Redesigning a minibinder against the FolD protein of Nitrosococcus oceani

The target is FolD from the bacterium Nitrosococcus oceani, a bifunctional enzyme of folate metabolism. The binder is a designed miniprotein of 85 residues.

Target sequence: MSANILDGKAIAANIRRNIKKRVQERITAGLRPPGLAVILLGSDPASQVYVRNKRRACEEVGFKSLAYDLPADTTQANLLALIDQLNADSTVDGILVQLPLGGHIDAEQVIEQIRPDKDVDGFHPYNIGRLTLRLPLLRPCTPHGVITLLRTTGQDLRGLEAVVVGASNIVGRPMMLELLLAGCTVTICHRWTRDLHKPISEADIVVAAVGKPHLIQGKWIKPGATVIDVGFTRQPDGTLTGDVEFESARQRALWITPVPGGVGPMTIATLLQNTLYATEKLHE

Starting binder: GRTMTTLRVKPKDVDAVLAALNRKYNYQGPDDEPEKISEQTTIDGHIEKYLFINAKGNEVIATVVAIPDDPDDDEIVVIIEVDDD

Predicted starting complex, target first:
């Protein structure tokens, strides 16, 4: 029997509708809308596309969208000064700096300048540290979005064997922390893992986050597992795919995310959730 | 200066757009394939860049941006930049 589809597009749309409704309630009550500042350096075409989508999503839910489109040659000192200004601005609940920044700027230092309670991407080392200590403040968007998907299955996550394939700072590492917080037994695999097949074949939950098309063979999937595919790559035939062999994996899994329409939509929805949470729980 | 043109296309039509650019700019290679100069996946999506040289010798860069959460039905954005003298 083919797996149930974790429809991230539909789940994300419902989250956005709920956020929009909450913003409307705030305005009616005389409260300010959540404010999100999005900073873009230069004119990188791909960055422009992604920032436009983030700003559109903010506007659609009724957030105050603050656009900072800066020249490519903006100095690190000037960028840090803008961040200090936004940190102090009581109408700004979230600050997002679109990556990449260019070789003249230390991205790590820029991220660390953002107040942790305005770090709506959830990348600040302080927020990762709090997640590690079971005291999360703002959650990393993609990993927390995956937890939201997992919870829609109705499974009790406590004690499940989870495998994360990929150990990046932006997905894999925080993903293992989110799964650990949820009570999973977590194995993280990476480029030095000698046998990917064995941990995957034993896992109740597989999270693939490498960016290598079809790296995870469907025949490896334990029958009844939940498969989360974070990968997003364009194939030579023009189709978009993930890290998992979808058709074969769906014959063994109980739940599987599609690509597109699974994890991707959850990232922006979670960004909006973080911003609303910061407004209502951290700043008011 | 730089000239920039933006196209929204379906994923299935990307190769046709690249082929049209390749024909337009008289690509000089031994085959008709566009030259992919970079490919990366970020937290935001999947990005490919292709290089063409126009008749004046100026670089033409096509950036193919795939969007994981595109409210307009999983479209691709192709951004074409001509880097004038």
């Amino acid at each position: 029997m083919s797996a149930n589809i974790l429809d991230g597009k539909a789940i994300a749309a419902n989250i956005r509708r709920n956020i929009k409704k909450r913003v409307q309630e705030r305005i009616t009550a005389g409260l300010r809308p959540p404010g999100l500042a999005v900073i873009l350096l230069g004119s990188d075409p791909a960055s422009q596309v992604y920032v436009r989508n983030k700003r559109r999503a903010c506007e659609e839910v009724g957030f105050k969208s603050l656009a900072y489109d800066l020249p490519a040659d903006t100095t690190q000192a000037n960028l840090l000064a803008l961040i200090d200004q936004l940190n102090a601005d009581s109408t700004v609940d979230g600050i997002l700096v679109q990556l990449p920044l260019g070789g003249h700027i230390d991205a790590e230092q820029v991220i660390e300048q953002i107040r942790p309670d305005k770090d709506v991407d959830g990348f600040h080392p302080y927020n990762i540290g709090r997640l590690t200590l079971r005291l999360p403040l703002l959650r990393p968007c993609t990993p927390h979005g995956v937890i939201t998907l997992l919870r829609t299955t109705g499974q009790d996550l406590r004690g499940l064997e989870a495998v994360v394939v990929g150990a990046s700072n932006i997905v894999g590492r925080p993903m293992m922390l989110e799964l650990l917080l949820a009570g999973c037994t977590v194995t993280i695999c990476h480029r030095w893992t000698r046998d990917l097949h064995k941990p995957i074949s034993e896992a109740d939950i597989v999270v693939a986050a490498v960016g290598k098309p079809h790296l995870i063979q469907g025949k490896w999937i334990k029958p009844g597992a939940t498969v989360i595919d974070v990968g997003f790559t364009r194939q030579p035939d023009g189709t978009l795919t993930g890290d998992v062999e979808f058709e074969s994996a769906r014959q063994r899994a109980l739940w599987i995310t599609p690509v597109p329409g699974g994890v991707g939509p959850m990232t922006i929805a979670t960004l909006l959730q973080n911003t609303l949470y910061a407004t209502e729980k951290l700043h008011e | 200066g730089r000239t920039m043109t933006t196209l929204r296309v379906k994923p299935k039509d990307v190769d046709a757009v690249l082929a049209a650019l390749n024909r337009k700019y008289n690509y000089q290679g031994p085959d008709d394939e566009p030259e992919k100069i970079s490919e990366q996946t970020t937290i935001d999506g999947h990005i490919e860049k292709y290089l063409f040289i126009n008749a004046k010798g100026n670089e033409v860069i096509a950036t193919v941006v795939a969007i994981p959460d595109d409210p307009d039905d999983d479209e691709i954005v192709v951004i074409i930049e001509v880097d004038d003298d």

The site on the target combines a helical stretch from P45 to R56, the strand residues T233 and R234 with nearby L240, and loops around F232 and P260. It mixes nonpolar surface with basic side chains, notably K9, R16, K54, R56 and R234. In the starting model, the binder's third and fourth strands lay along the target's Y50, and its acidic loop from D69 to D74 faced K9, R16 and R56.

Structures and outcomes alike were computed, and no experiment has tested them; whether any of these designs binds is unknown. Each trial changed the working design, meaning the best so far, and was compared with it.

1. Trial 1 combined the replacements K49R and D74P. On the binder's third strand, K49 formed a salt bridge with the target's D44, while D74, in the acidic loop, rested against P260. Predicted affinity was essentially unchanged, and the working design stayed as it was. R49 kept the salt bridge, but P74 had no lasting contact. Lysine and arginine are both positively charged, which probably explains why either could pair with the target's D44.

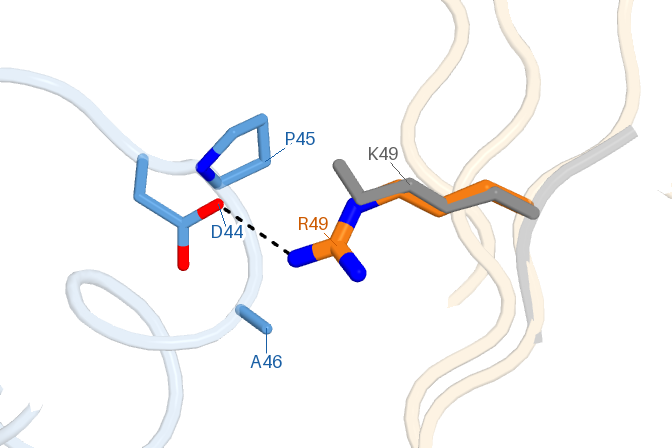
Binder K49R, with the old side chain in gray, the new one in orange and target residues D44, P45 and A46 in blue. The close-ups each come from a single predicted structure, whose polar contacts are dashed; the text follows the consensus of the predictions, so the two can differ.

2. Trial 2 brought in E48Y and T63L on neighboring strands. E48 had a salt bridge with the target's R234, and T63 sat against P45. Predicted affinity fell steeply, so neither replacement was kept. The model no longer placed the binder reliably, leaving no new contacts to interpret. Losing the negative charge opposite R234 may have contributed, though T63L could also have done harm.

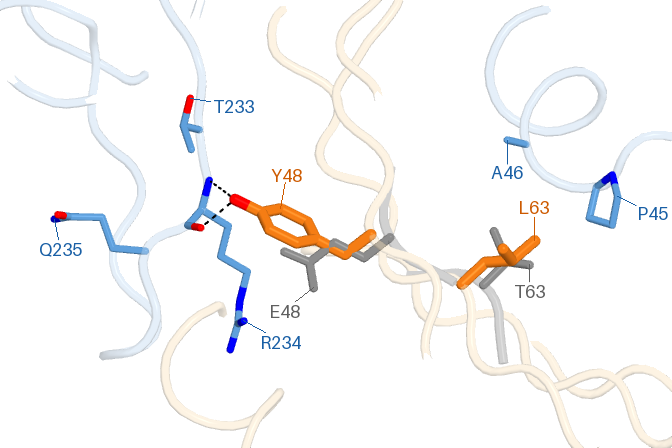
Binder E48Y and T63L, shown with target residues P45, A46, T233, R234 and Q235.

3. Trial 3 paired D15N, on the first helix, with P68F, in the loop after strand four. D15 made a salt bridge with the target's R234; P68 touched F232 and G264. Predicted affinity rose clearly, and both replacements entered the working design. N15 hydrogen-bonded to R234 and to the backbone of P236. F68 reached T142, V230, F232, V263 and G264, and nearby D69 exchanged its salt bridge with R16 for a hydrogen bond to N53. The larger aromatic side chain probably covered more nonpolar surface, but the two replacements' shares cannot be separated.

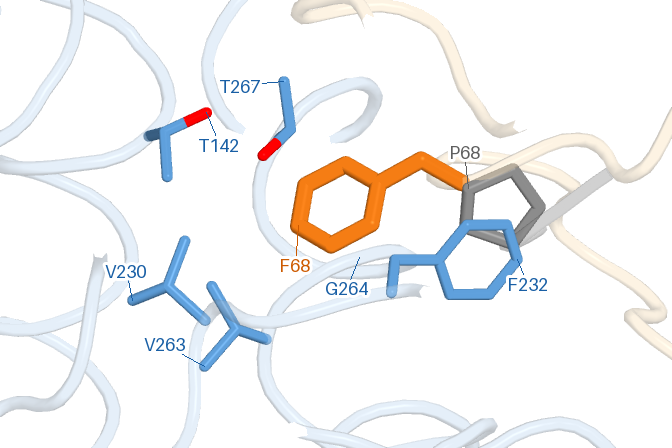
Binder P68F, shown with target residues T142, V230, F232, V263, G264 and T267.

4. Trial 4 tested R8Q and I67A. R8 lay near the target's R52, a pairing of like charges, and I67 packed against V49, Y50 and N53. Predicted affinity fell, and the working design was retained. Q8 removed the like charge but made only slight contact with R52. A67 kept Y50 alone, and the backbone hydrogen bonds from the binder's H46 and A66 to Y50 disappeared. Alanine's small side chain probably left the surface around V49 poorly covered.

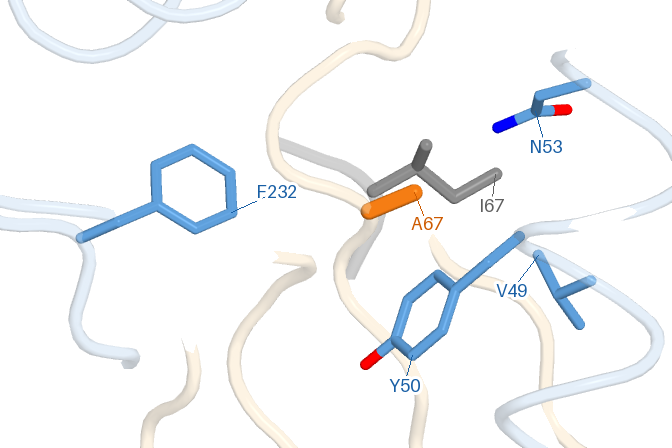
Binder I67A, shown with target residues V49, Y50, N53 and F232.

5. Trial 5 replaced two adjacent loop residues, F68L and D69Y. F68 covered the target's T142, V230, F232, V263 and G264; D69 hydrogen-bonded to N53 and packed against T267 and I268. Predicted affinity fell, so both were dropped. Y69 gained hydrogen bonds to R16 and E60 and packed against R16, A57 and I268, but L68 kept only F232 and G264. Leucine is smaller than phenylalanine and lacks its aromatic ring, a likely part of the loss, though Y69 may share the blame.

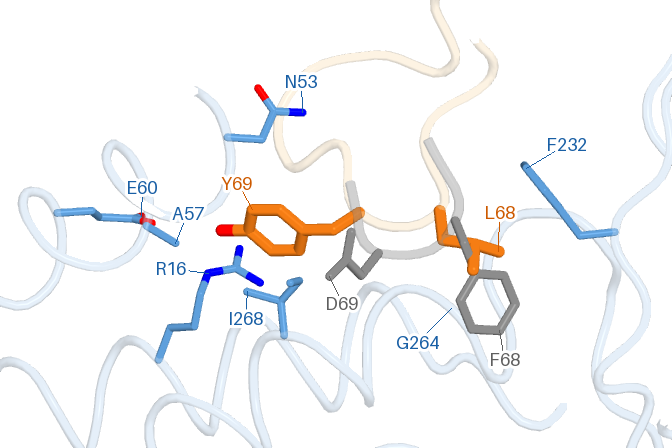
Binder F68L and D69Y, shown with target residues R16, N53, A57, E60, F232, G264 and I268.

6. Trial 6 introduced P71M in the loop and I76F on the fifth strand. P71 packed against the target's R16, and I76 made only marginal contact with R234. The outcome was a fall in predicted affinity, and the working design did not change. Yet M71 touched R16, N53 and A57, and F76 touched F232, R234 and L240. Elsewhere, K49 lost its salt bridge with the target's D44, and I67 lost N53. The added contacts do not explain the decline; larger side chains here may have disturbed their neighbors.

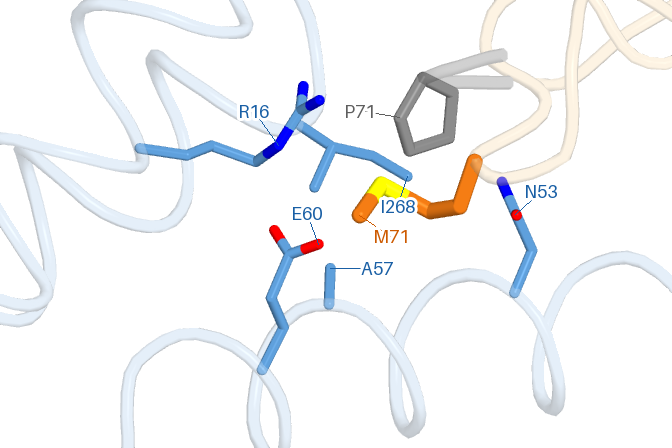
Binder P71M, shown with target residues R16, N53, A57, E60 and I268.

7. Trial 7 made the replacements D44F and F68H. The binder's D44 formed a salt bridge with the target's K54, hydrogen-bonded to Q98 and packed against Y50, while F68 filled its broad nonpolar contact. Predicted affinity dropped sharply, and neither replacement survived. F44 kept Y50 and gained L99, but lost K54 and Q98. H68 hydrogen-bonded to the backbone of V230 and retained F232 and G264. An uncharged phenylalanine cannot replace aspartate's ionic pairing with K54, a plausible contributor alongside the change at 68.

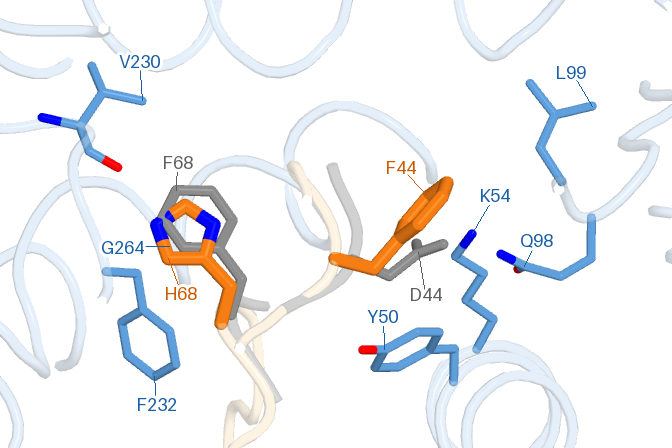
Binder D44F and F68H, shown with target residues Y50, K54, Q98, L99, V230, F232 and G264.

8. Trial 8 joined I67Q with F68P. I67 packed against the target's V49, Y50 and N53, and F68 against T142, V230, F232, V263 and G264. Predicted affinity again fell heavily; the working design remained in place. Q67 still packed against V49 and Y50 and hydrogen-bonded to N53. P68 retained only F232 and G264, and the backbone hydrogen bonds from H46 and A66 to Y50 were lost. Proline's smaller, non-aromatic side chain probably covered the nonpolar patch less fully, although I67Q may also have cost affinity.

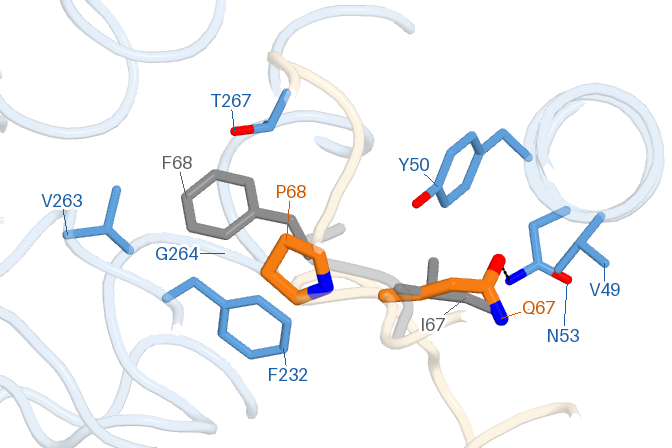
Binder I67Q and F68P, shown with target residues V49, Y50, N53, F232, V263, G264 and T267.

9. Trial 9 set F68L beside E81K. F68 had the same wide contact as before, and E81, on the fifth strand, lightly touched the target's P45. Predicted affinity fell by a large margin, so the working design was left alone. L68 again held only F232 and G264, while K81 touched P45 as lightly as E81 had. The lost aromatic bulk at 68 is a reasonable explanation, but the reversed charge at 81 cannot be excluded.

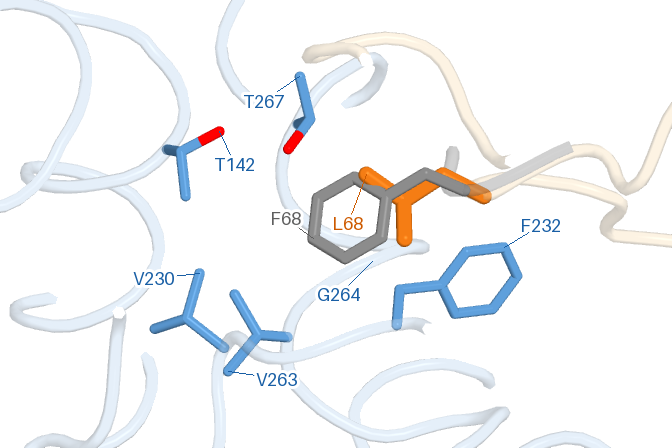
Binder F68L, shown with target residues T142, V230, F232, V263, G264 and T267.

10. Trial 10 returned to K49R, now with D73P. K49 paired with the target's D44; D73 formed a salt bridge with K9, packed against P260 and hydrogen-bonded to the backbone of G261. Predicted affinity rose clearly, and both replacements joined the working design. R49 preserved the salt bridge, and P73 packed against K9 and P260. The binder's D72 now formed a salt bridge with K9, and I76 packed against L240. D72 may have supplied the negative charge that D73 gave up, although the gain cannot be assigned to either replacement.

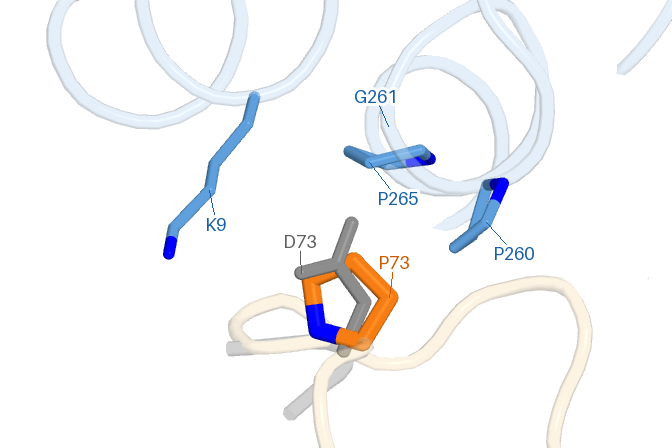
Binder D73P, shown with target residues K9, P260, G261 and P265.

11. Trial 11 tried D69G and I79V. D69 hydrogen-bonded to the target's N53 and packed against T267 and I268; I79 packed against P45 and V49. Predicted affinity hardly moved, and the working design was kept. G69 left only faint contacts with N53, G264, P265 and I268, while V79 held P45 but lost V49. T63 regained P45, but D74 lost a salt bridge with K9. The contacts do not explain why these losses had so little predicted effect.

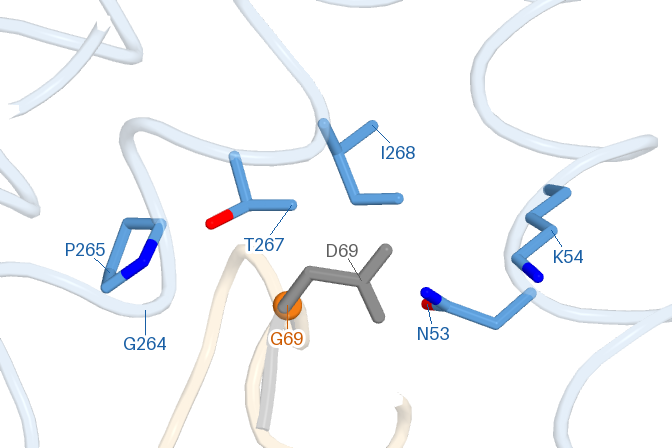
Binder D69G, shown with target residues N53, K54, G264, P265, T267 and I268.

12. Trial 12 shortened two side chains on strand five, I76A and E81N. I76 packed against the target's L240, and E81 brushed P45. Predicted affinity fell far, and the replacements were rejected. A76 made no stable contact, whereas N81 still brushed P45. Alanine was probably too small to maintain the nonpolar contact with L240, though E81N may have added to the loss.

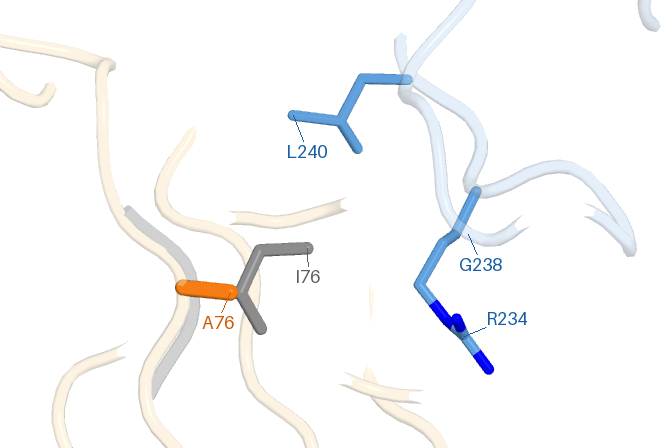
Binder I76A, shown with target residues R234, G238 and L240.

13. Trial 13 combined E48N with F68L. E48 packed against the target's R234 and formed a salt bridge with it; F68 occupied its nonpolar patch. Predicted affinity declined severely, leaving the working design unchanged. N48 had only weak contact with R234, and L68 was again limited to F232 and G264. Neutral asparagine cannot form glutamate's salt bridge, so lost charge pairing and lost aromatic bulk may both have mattered.

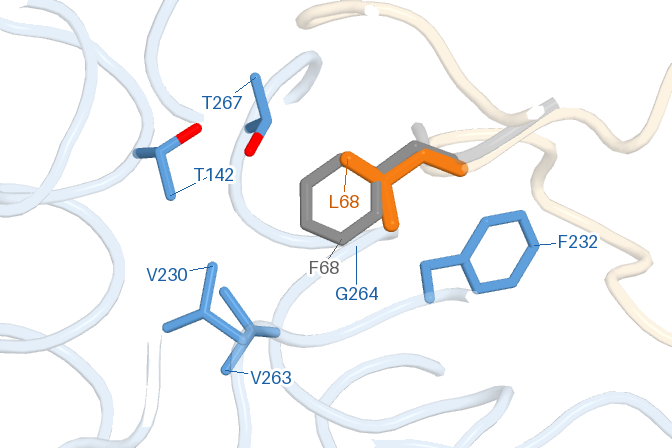
Binder F68L, shown with target residues T142, V230, F232, V263, G264 and T267.

14. Trial 14 put P11A on the first helix and I67L on the fourth strand. P11 lightly touched the target's G238, T239 and L240, and I67 packed against V49, Y50 and N53. Predicted affinity suffered a large fall, and neither replacement was adopted. L67 kept all of I67's partners, while A11 barely met G238. The backbone hydrogen bonds from H46 and A66 to Y50 vanished, as did R49's salt bridge with the target's D44. These wider losses fit the decline, but the contacts at 67 do not reveal its cause.

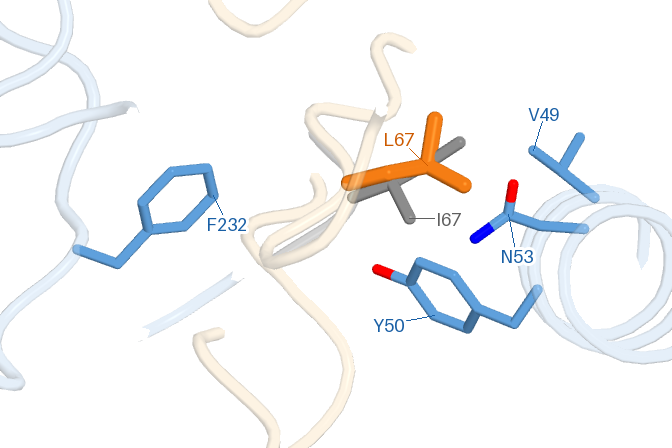
Binder I67L, shown with target residues V49, Y50, N53 and F232.

15. Trial 15 tested L18D and E81L. L18, on the first helix, made slight contact with the target's R234, and E81 did the same with P45. Predicted affinity fell greatly, so the working design stood. D18 had no lasting contact, and L81 still only grazed P45. N15 lost its hydrogen bonds to R234 and the backbone of P236. Those losses may have contributed, but the contacts do not show which replacement caused them.

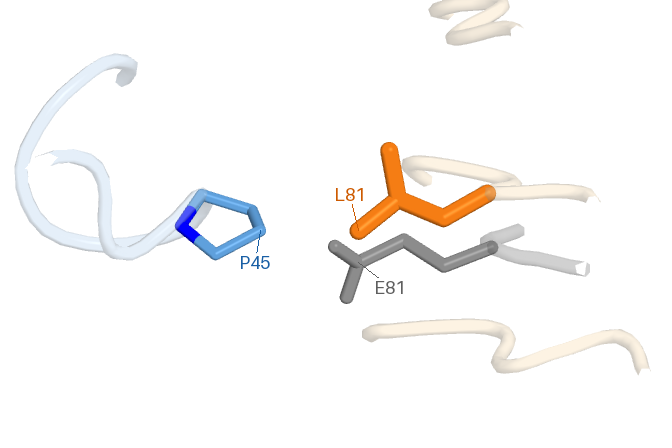
Binder E81L, shown with target residue P45.

The best design overall was the one from trial 10, carrying D15N, K49R, P68F and D73P. Its predicted affinity was much higher than that of the starting design.

Final binder: GRTMTTLRVKPKDVNAVLAALNRKYNYQGPDDEPEKISEQTTIDGHIERYLFINAKGNEVIATVVAIFDDPDPDEIVVIIEVDDD

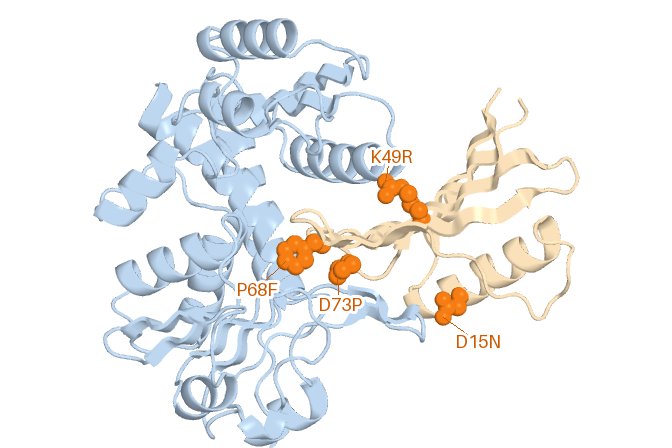
The whole final complex, with the target in pale blue, the binder in pale orange and the side chains that differ from the start as orange spheres.

For this target, the predictions favor a large aromatic side chain at binder position 68, against T142, V230, F232, V263 and G264. Phenylalanine arrived with a gain, and leucine, histidine and proline each accompanied a loss, though always beside another replacement. Position 67 favors isoleucine against V49, Y50 and N53; alanine, glutamine and leucine all came with declines, again in combination.

Charge matters around this core. The predictions favor glutamate at 48 facing R234, aspartate at 44 facing K54, and a positive side chain at 49 facing the target's D44, where lysine and arginine both kept the salt bridge. Asparagine at 15 suits R234 and the backbone of P236 in the final model. Near K9, an acidic residue at 72 appears compatible with proline at 73. Position 69 looks more tolerant, since glycine there, together with I79V, changed little.

The predictions advise against shrinking I76 beside L240, removing the acidic partners of R234 and K54, or judging a replacement by added contacts alone: the larger side chains at 71 and 76 gained contacts while predicted affinity fell. Keeping the backbone hydrogen bonds from H46 and A66 to Y50 also seems prudent, since their joint loss appeared only alongside declines. Because replacements were tested in pairs, these remain preferences to test, not proven rules.